# Designing a nanobody against tenascin-R

Our target is a fibronectin type-III domain of human tenascin-R.

Target sequence: SPRDLMVTASSETSISLIWTKASGPIDHYRITFTPSSGIASEVTVPKDRTSYTLTDLEPGAEYIISVTAERGRQQSLESTVDAFTGFRPI

Starting nanobody, numbered sequentially like the target: DVQLVESGGGVVQPGGSLRLSCVASGYTGSFKYEGWYRQAPGKEREKVAHIFSEGSTKYADSAKGRFTISRDESKNTVYLQMNSLRPEDTAAYYCRALTSRRLEWYWGQGTLVTVSS

Predicted complex (target, then binder):
Amino acid sequence: SPRDLMVTASSETSISLIWTKASGPIDHYRITFTPSSGIASEVTVPKDRTSYTLTDLEPGAEYIISVTAERGRQQSLESTVDAFTGFRPI
Amino acid sequence: DVQLVESGGGVVQPGGSLRLSCVASGYTGSFKYEGWYRQAPGKEREKVAHIFSEGSTKYADSAKGRFTISRDESKNTVYLQMNSLRPEDTAAYYCRALTSRRLEWYWGQGTLVTVSS
């Protein structure tokens, strides 16, 4: 499973992530990101990546972000963090 | 559907302790995120602590060292142990949860904590 998901940077509309690669063969990673005031979104990330930057996020919002590794129909345990896009809405 | 019900609030003297409980019903899956929030009169609701499905926790600076969030999955219950309470901890306390598969947010109705001498 991917491990040690961490936020490396954030802006008003983006959050940059890094994680330790999954310990076995996988097809891809899946990142879910859910704002505290809204609906979840997800992206699929190639298996050779251990970083990704989420874009087009709501400013001034908290996000719950998880990464899992997938192989066929199997999913790893997830690694989860919270992050804040530090811009205050007007 | 999913319902979160808080309990354990009350009136306590400064320096005292309370343990809040939040029982979830109407949902048979797991929660990705469970947290405690509070809202003092005239203030915005703020996060106090949260716990992720894998057990890691995080606390607001105002709660660090005094409050402990924990979970009993067999009872679908998340707890907030509050020690060394201060008057500024007076607020309505709400639990909140994000479901793992549906990724839907839910709020409880709140339980009132009053810290006064």
């Amino acid at each position: 499973s991917p491990r040690d998901l961490m936020v490396t940077a954030s802006s008003e509309t983006s959050i940059s992530l890094i994680w330790t690669k999954a310990s076995g063969p996988i097809d891809h990673y899946r990142i879910t990101f859910t704002p505290s005031s809204g609906i979840a979104s997800e992206v699929t990330v190639p298996k050779d990546r251990t970083s990704y930057t989420l874009t087009d996020l709501e400013p001034g919002a908290e996000y719950i972000i998880s990464v899992t590794a997938e192989r066929g129909r199997q999913q790893s345990l997830e690694s989860t963090v919270d992050a804040f896009t530090g811009f205050r809405p007007i | 559907d999913v319902q979160l019900v808080e309990s354990g609030g009350g009136v306590v003297q400064p320096g005292g302790s309370l343990r809040l409980s939040c029982v979830a019903s109407g949902y048979t899956g797991s929660f990705k995120y469970e947290g405690w929030y509070r809202q003092a009169p005239g203030k915005e609701r703020e996060k106090v602590a949260h716990i992720f499905s894998e057990g890691s926790t995080k606390y607001a600076d105002s709660a660090k060292g005094r409050f402990t969030i924990s979970r009993d999955e067999s009872k679908n219950t998340v707890y907030l142990q509050m020690n060394s309470l201060r008057p500024e901890d007076t607020a309505a306390y709400y639990c909140r949860a994000l479901t793992s598969r549906r990724l839907e947010w839910y709020w409880g109705q709140g339980t009132l904590v009053t810290v006064s001498s």

Every structure and every effect on binding here comes from computed models of the complex, and none is measured.

## Step 1: F52L

Judged against the starting design, F52L confers improved predicted binding. In the binder's CDR2, phenylalanine spreads across the target's I64, T80, V81 and D82, while leucine touches just T80 and V81. The binder's S53 and E54 now also reach T80, so the smaller side chain may let the loop settle closer to this strand. We carry L52 forward, and this design becomes the parent, our best so far.

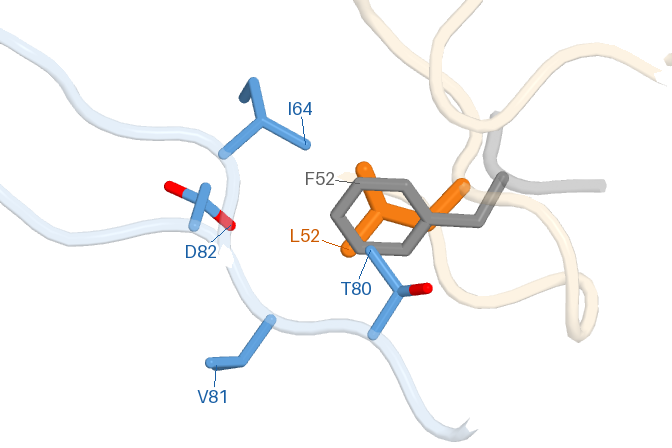
F52L beside target I64, T80, V81 and D82, with the old side chain in gray, the new one in orange and target residues in blue. Dashes in these pictures mark polar contacts in a single prediction; the text counts only contacts that most of the models share.

## Step 2: S100R

With S100R in CDR3, the binder is predicted to bind about as before. Serine hydrogen-bonds to the target's E78, and arginine lies against the same glutamate and forms a salt bridge. Opposite charges look attractive, but here we may simply be trading one polar contact for another of similar worth. The parent stays.

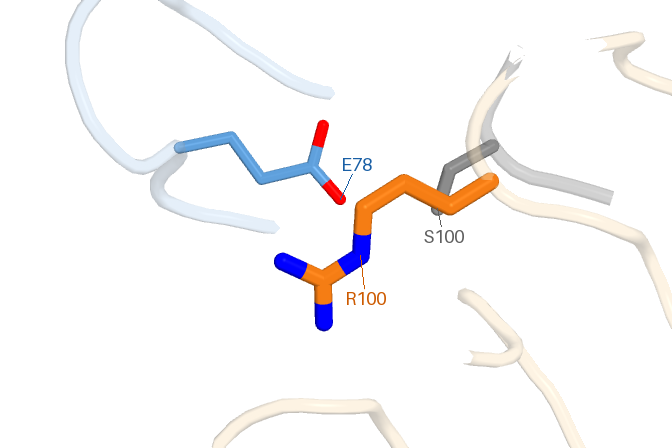
S100R beside target E78.

## Step 3: E54D, K58N and S100P

Next is the variant with E54D, K58N and S100P, and its predicted binding is far weaker than the parent's. The model cannot place it reliably. In the parent, binder E54 hydrogen-bonds to the backbone of target T80, K58 pairs with target D82, and S100 bonds to target E78. We have shortened the first, neutralized the second and removed the hydroxyl of the third, and any of these could matter. We keep none.

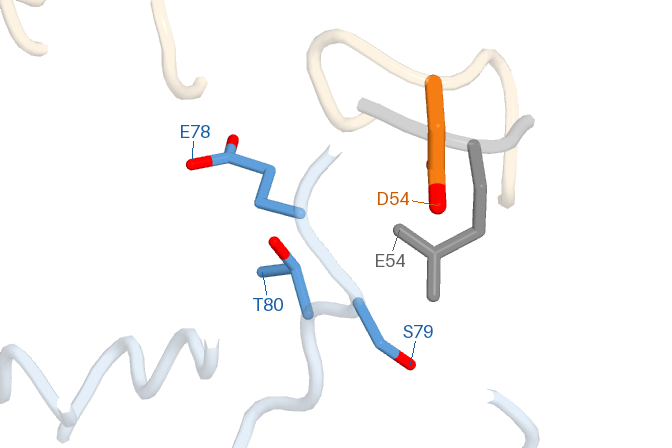
E54D beside target E78, S79 and T80.

## Step 4: K32L

When you put K32L into CDR1, predicted affinity rises. Lysine makes a hydrogen bond to the target's S66 and a salt bridge with its E78. Leucine gives up both and rests against those same residues, and the binder's S100 also loses its bond to E78. Why would that help? Perhaps a compact nonpolar group fits well here and avoids the cost of stripping water from a charge. L32 joins the parent.

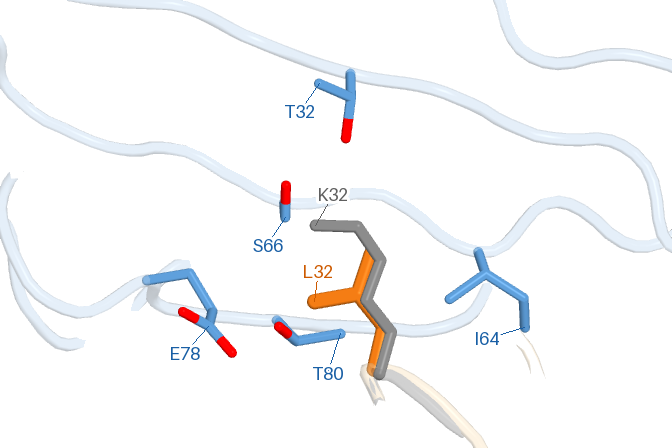
K32L beside target T32, I64, S66, E78 and T80.

## Step 5: L98I

The predicted effect of L98I on binding is strongly negative. The parent's leucine, in CDR3, sits against the target's T34 and I64; with isoleucine, no dependable complex emerges. These side chains are isomers, but isoleucine branches nearer the backbone, which suggests that shape matters here as well as hydrophobicity. Leucine stays.

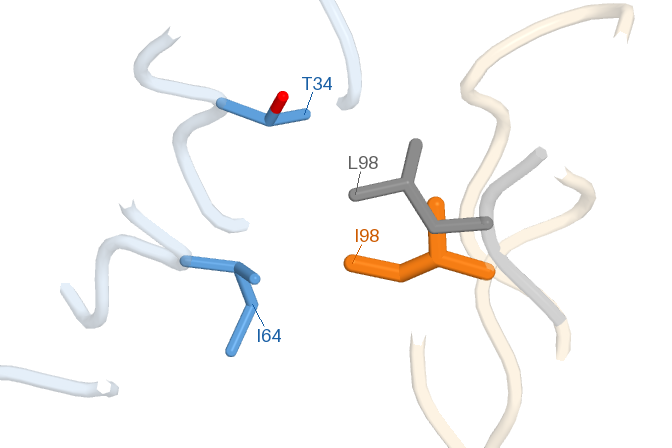
L98I beside target T34 and I64.

## Step 6: Y33W, L52Y and S100I

Against the parent, Y33W, L52Y and S100I together confer greatly diminished predicted binding, and the binder's position becomes uncertain. In the parent, Y33 meets target I64, L52 meets target T80 and V81, and S100 only grazes target E78. All the replacements add bulk, so crowding is plausible, though we cannot say where. The parent is unchanged.

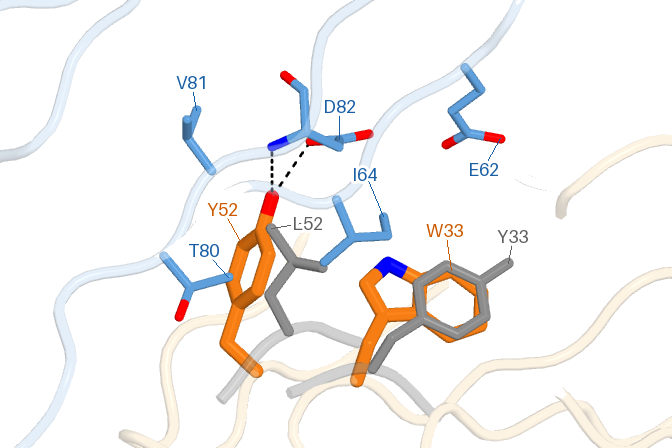
L52Y and Y33W beside target E62, I64, T80, V81 and D82.

## Step 7: Y33F and S56T

Carrying Y33F and S56T, the binder is predicted to bind more readily. The CDR1 ring at 33 still leans on the target's I64, so that contact needs no hydroxyl. Position 56, in CDR2, has no lasting contact as either serine or threonine. Nearby, binder E54 gains hydrogen bonds to target S79 and the T80 backbone. We cannot divide the credit between the replacements, and both go forward.

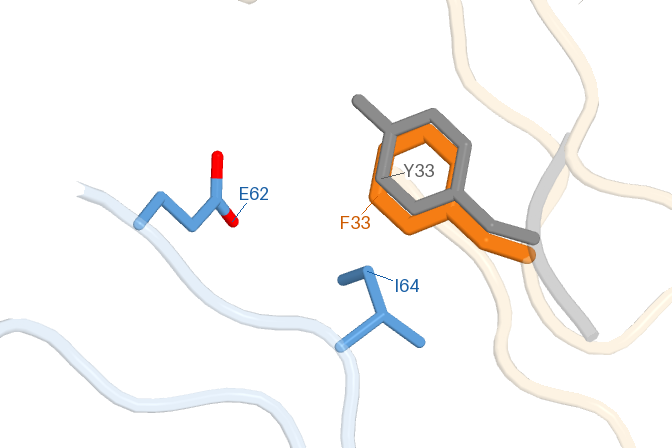
Y33F beside target E62 and I64.

## Step 8: R96Y

For the R96Y variant, modelled binding is much weaker than the parent's. This CDR3 arginine donates a hydrogen bond to the backbone of S36, in a target loop. Tyrosine loses that bond and only brushes target E62, while binder E54 loses its bond to target S79. Arginine's long, flexible reach probably suits this spot better than a rigid ring, and we keep it.

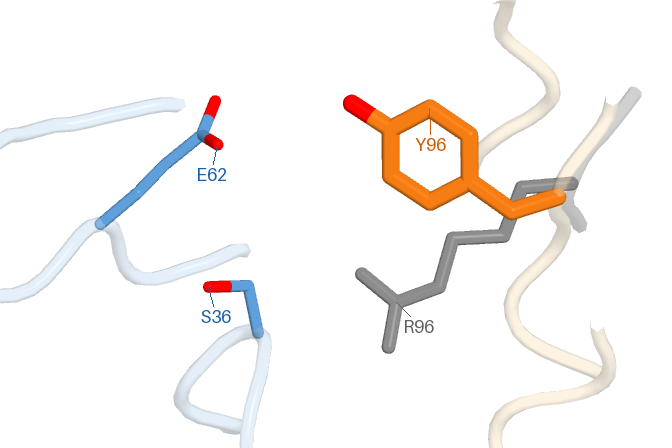
R96Y beside target S36 and E62.

## Step 9: L52D and E54P

Put L52D and E54P into the binder, and predicted affinity falls steeply, leaving no trustworthy structure. Aspartate would bring a negative charge to where leucine covers target T80 and V81, close to the acidic D82. Proline cannot reproduce glutamate's hydrogen bonds to target S79 and T80, and it constrains the loop. Either could be responsible, and we drop both.

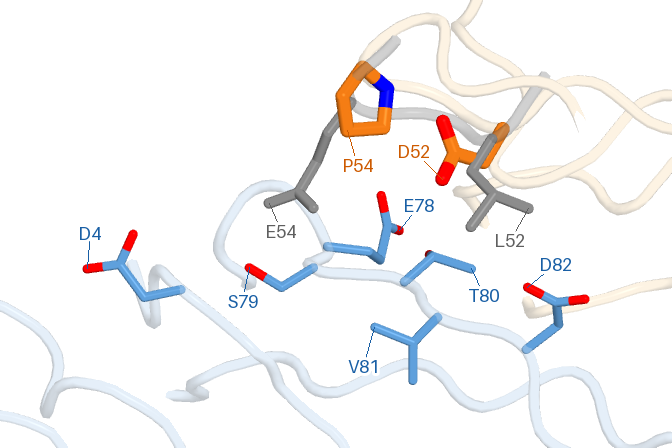
L52D and E54P beside target D4, E78, S79, T80, V81 and D82.

## Step 10: E54Q

The computed effect of E54Q on binding is about neutral. Glutamine keeps the hydrogen bond to the target's T80 backbone and leans on T80, but gives up glutamate's contacts with S79. Position 54 apparently does not need a negative charge. With no clear gain, the parent stays.

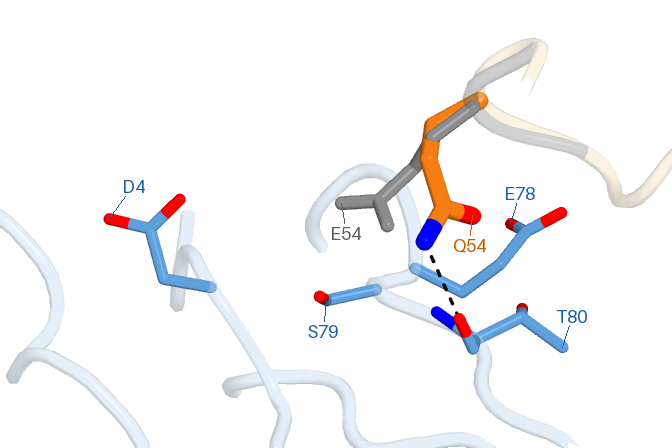
E54Q beside target D4, E78, S79 and T80.

## Step 11: E54Q, S100Q and R102Y

Compared with the parent, E54Q, S100Q and R102Y together confer improved predicted binding. Binder Q54 now hydrogen-bonds to the backbone of target E78 as well as T80. Where serine hardly reached E78, Q100 lies along it and bonds to target Q75. Position 102, also in CDR3, makes no consistent contact before or after. Since E54Q alone changes little, the gain seems to need at least one of its companions. All three enter the parent.

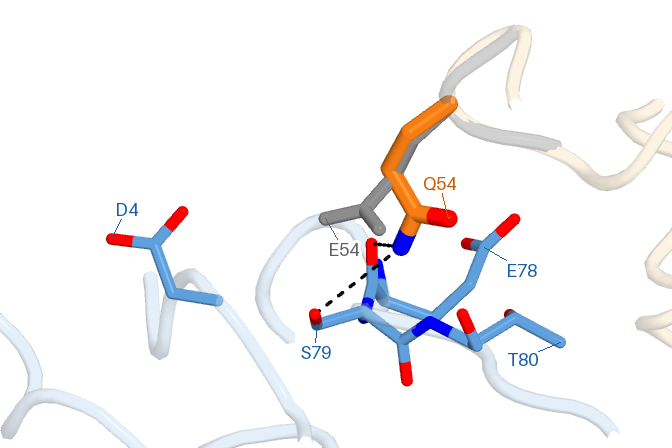
E54Q beside target D4, E78, S79 and T80.

## Step 12: L32M, R96S and L103R

With L32M, R96S and L103R, the binder is expected to bind far less readily. Methionine only skims the target's S66, E78 and their neighbors, and serine loses arginine's bond to target S36. Binder S53 also lets go of target E78. In CDR3, R103 keeps leucine's contacts with target T32 and A40 and adds a salt bridge to E42, but that does not rescue the combination. We keep the parent.

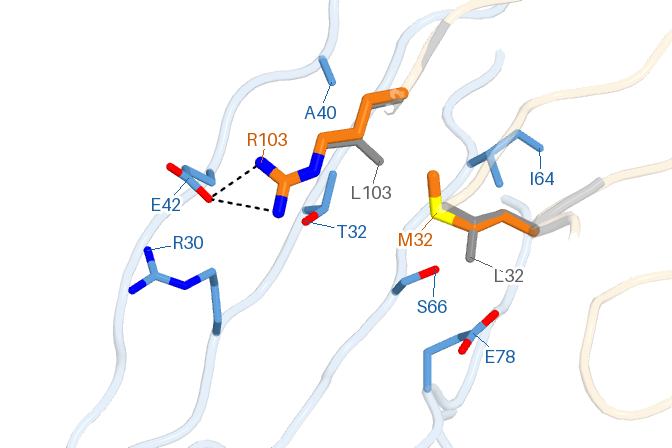
L103R and L32M beside target R30, T32, A40, E42, I64, S66 and E78.

## Step 13: L32Y

Now take the L32Y variant, whose predicted binding is far weaker than the parent's. Tyrosine touches the target's S66 and E78 just as leucine does. Binder S30 loses a hydrogen bond to E78, while binder Q100 gains one. The ring may be too bulky, but these contacts do not explain so large a drop. L32 remains.

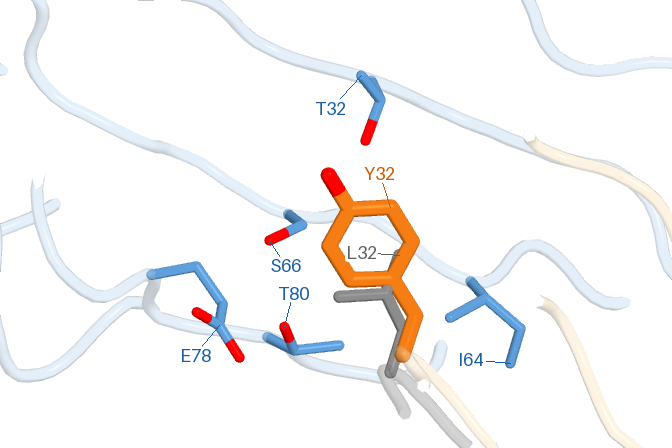
L32Y beside target T32, I64, S66, E78 and T80.

## Step 14: Q54H, R96D and L98I

When you introduce Q54H, R96D and L98I, expected affinity falls sharply, and the model finds no convincing arrangement. Histidine changes the group that bonds to the target's E78 and T80 backbone, and aspartate cannot stand in for arginine as a donor to target S36. L98I, at the contact with target T34 and I64, is already very costly alone, so we learn little about the other two. None is kept.

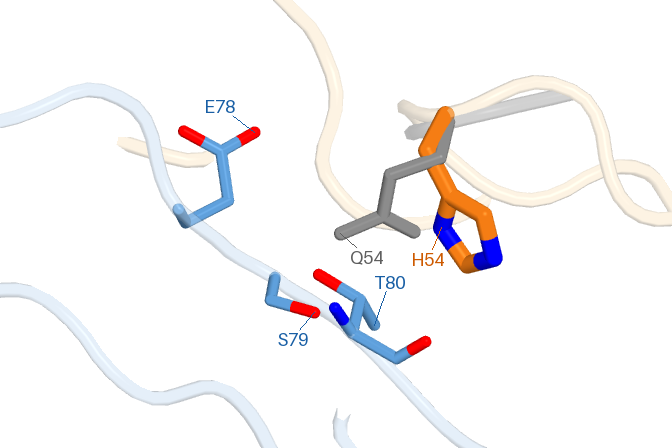
Q54H, with the variant laid onto the parent's pose, beside target E78, S79 and T80.

## Step 15: L52Q

The modelled effect of L52Q on binding is strongly negative. Glutamine still touches the target's V81 and gains a hydrogen bond to D82, but it leaves T80, and binder H50 loses contact with D82. The new bond seems a poor exchange for leucine's nonpolar fit. We stay with L52.

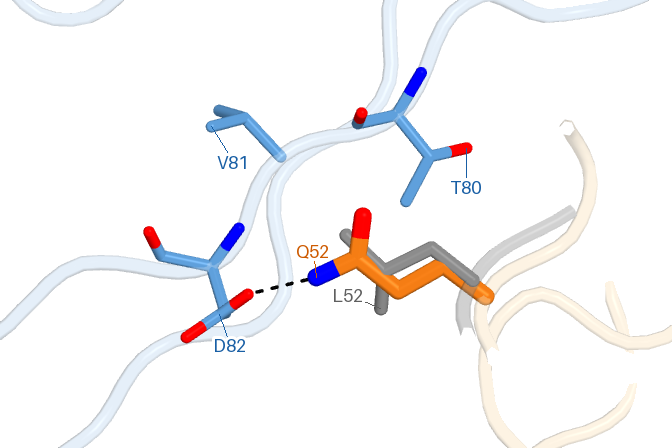
L52Q beside target T80, V81 and D82.

## Step 16: L52F

Judged against the parent, L52F, which restores the original residue, confers greatly diminished predicted binding. Phenylalanine keeps the contacts with target T80 and V81 and extends to D82, while binder H50 again loses its contact there. The ring may be crowding its neighbor. This agrees with step 1, in a different background, and leucine stays.

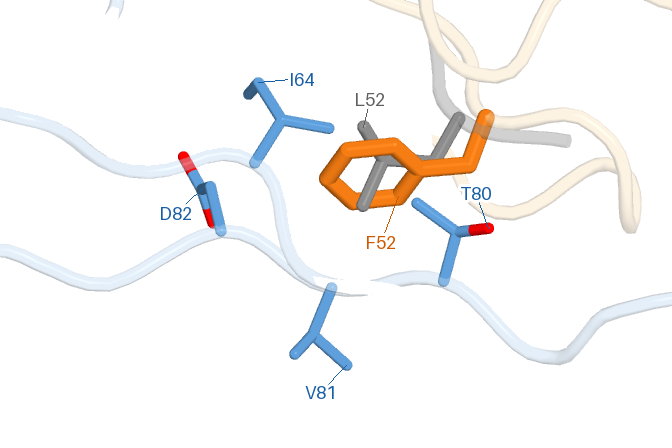
L52F beside target I64, T80, V81 and D82.

## Step 17: F31R, L32I and W105G

Given F31R, L32I and W105G, the binder is predicted to bind much less readily, with no well-defined placement. The parent's F31 has only a glancing contact with target E78, and L32 rests on target S66 and E78. W105, in CDR3, covers target T34, S36 and I64 and hydrogen-bonds to the P35 backbone. Losing that whole side chain is an obvious suspect, though it is not tested alone. The parent stands.

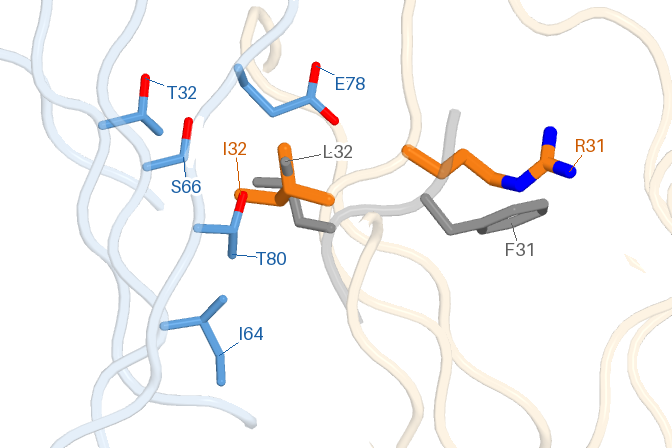
L32I and F31R beside target T32, I64, S66, E78 and T80.

## Step 18: L32A and F33I

For the variant with L32A and F33I, computed binding is far weaker than the parent's, and again the complex is uncertain. Alanine removes most of the side chain that meets target S66 and E78, and isoleucine replaces the flat ring against target I64. Together they probably leave CDR1 fitting poorly. Neither goes forward.

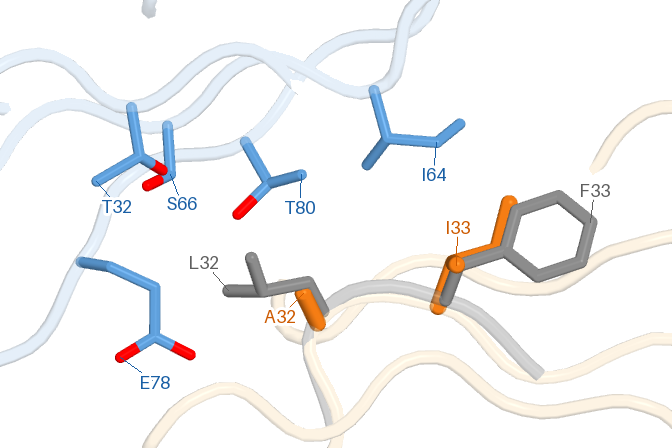
L32A and F33I, with the variant laid onto the parent's pose, beside target T32, I64, S66, E78 and T80.

## Step 19: K58W and L103M

When you put in K58W and L103M, predicted affinity falls. Tryptophan gives up the CDR2 lysine's salt bridge with target D82 and finds no stable contact in return. Methionine preserves leucine's contacts with target T32 and A40. That points toward position 58, although the pair is not separated. We keep the parent.

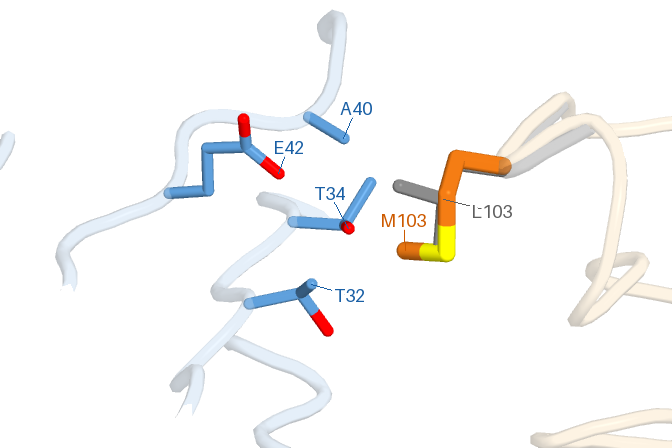
L103M beside target T32, T34, A40 and E42.

## K32L, Y33F, F52L, E54Q, S56T, S100Q and R102Y

Our best design is the one from step 11, with these seven replacements. Its interface is modelled with confidence, and its predicted binding is far stronger than at the start.

Final sequence: DVQLVESGGGVVQPGGSLRLSCVASGYTGSFLFEGWYRQAPGKEREKVAHILSQGTTKYADSAKGRFTISRDESKNTVYLQMNSLRPEDTAAYYCRALTQRYLEWYWGQGTLVTVSS

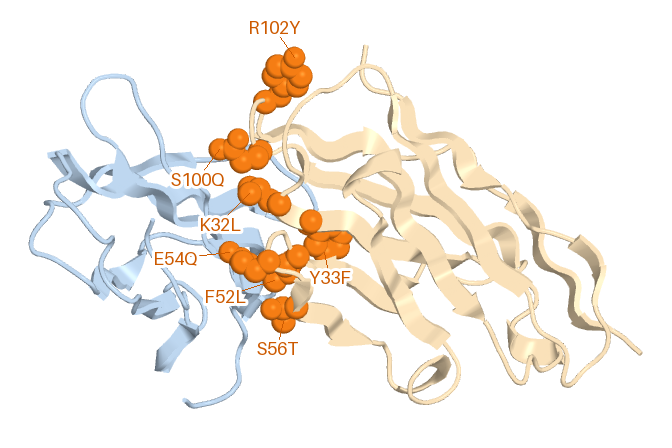
The whole final complex, with the target in pale blue, the binder in pale orange and the side chains that differ from the start as orange spheres.

So what does this target want? The predictions favor nonpolar side chains of the right shape on its strands. The binder's F33, L98 and W105 gather around target I64, with L98 and W105 also covering T34, and L103 meets target T32 and A40. Leucine is favored at binder position 32, against target S66 and E78, and at 52, against target T80 and V81. Single replacements give the clearest evidence for the leucines at 32, 52 and 98.

Around these, the favored design has polar groups with suitable reach. Binder R96 bonds to the backbone of target S36, and Q54 to that of E78 and T80, although glutamate at 54 does about as well when tested alone. Binder S30 and S53 bond to target E78, and Q100 to target Q75. Binder K58 and the framework's K47 pair with the target's acidic D82 and E62, respectively.

The predictions argue against the aromatic rings tried at binder positions 32, 52 and 96, against glutamine at 52, and against isoleucine at 98. They also give no automatic reward for a salt bridge: adding one to target E78 from position 100 changes little, and exchanging the one from position 32 for a leucine improves predicted binding.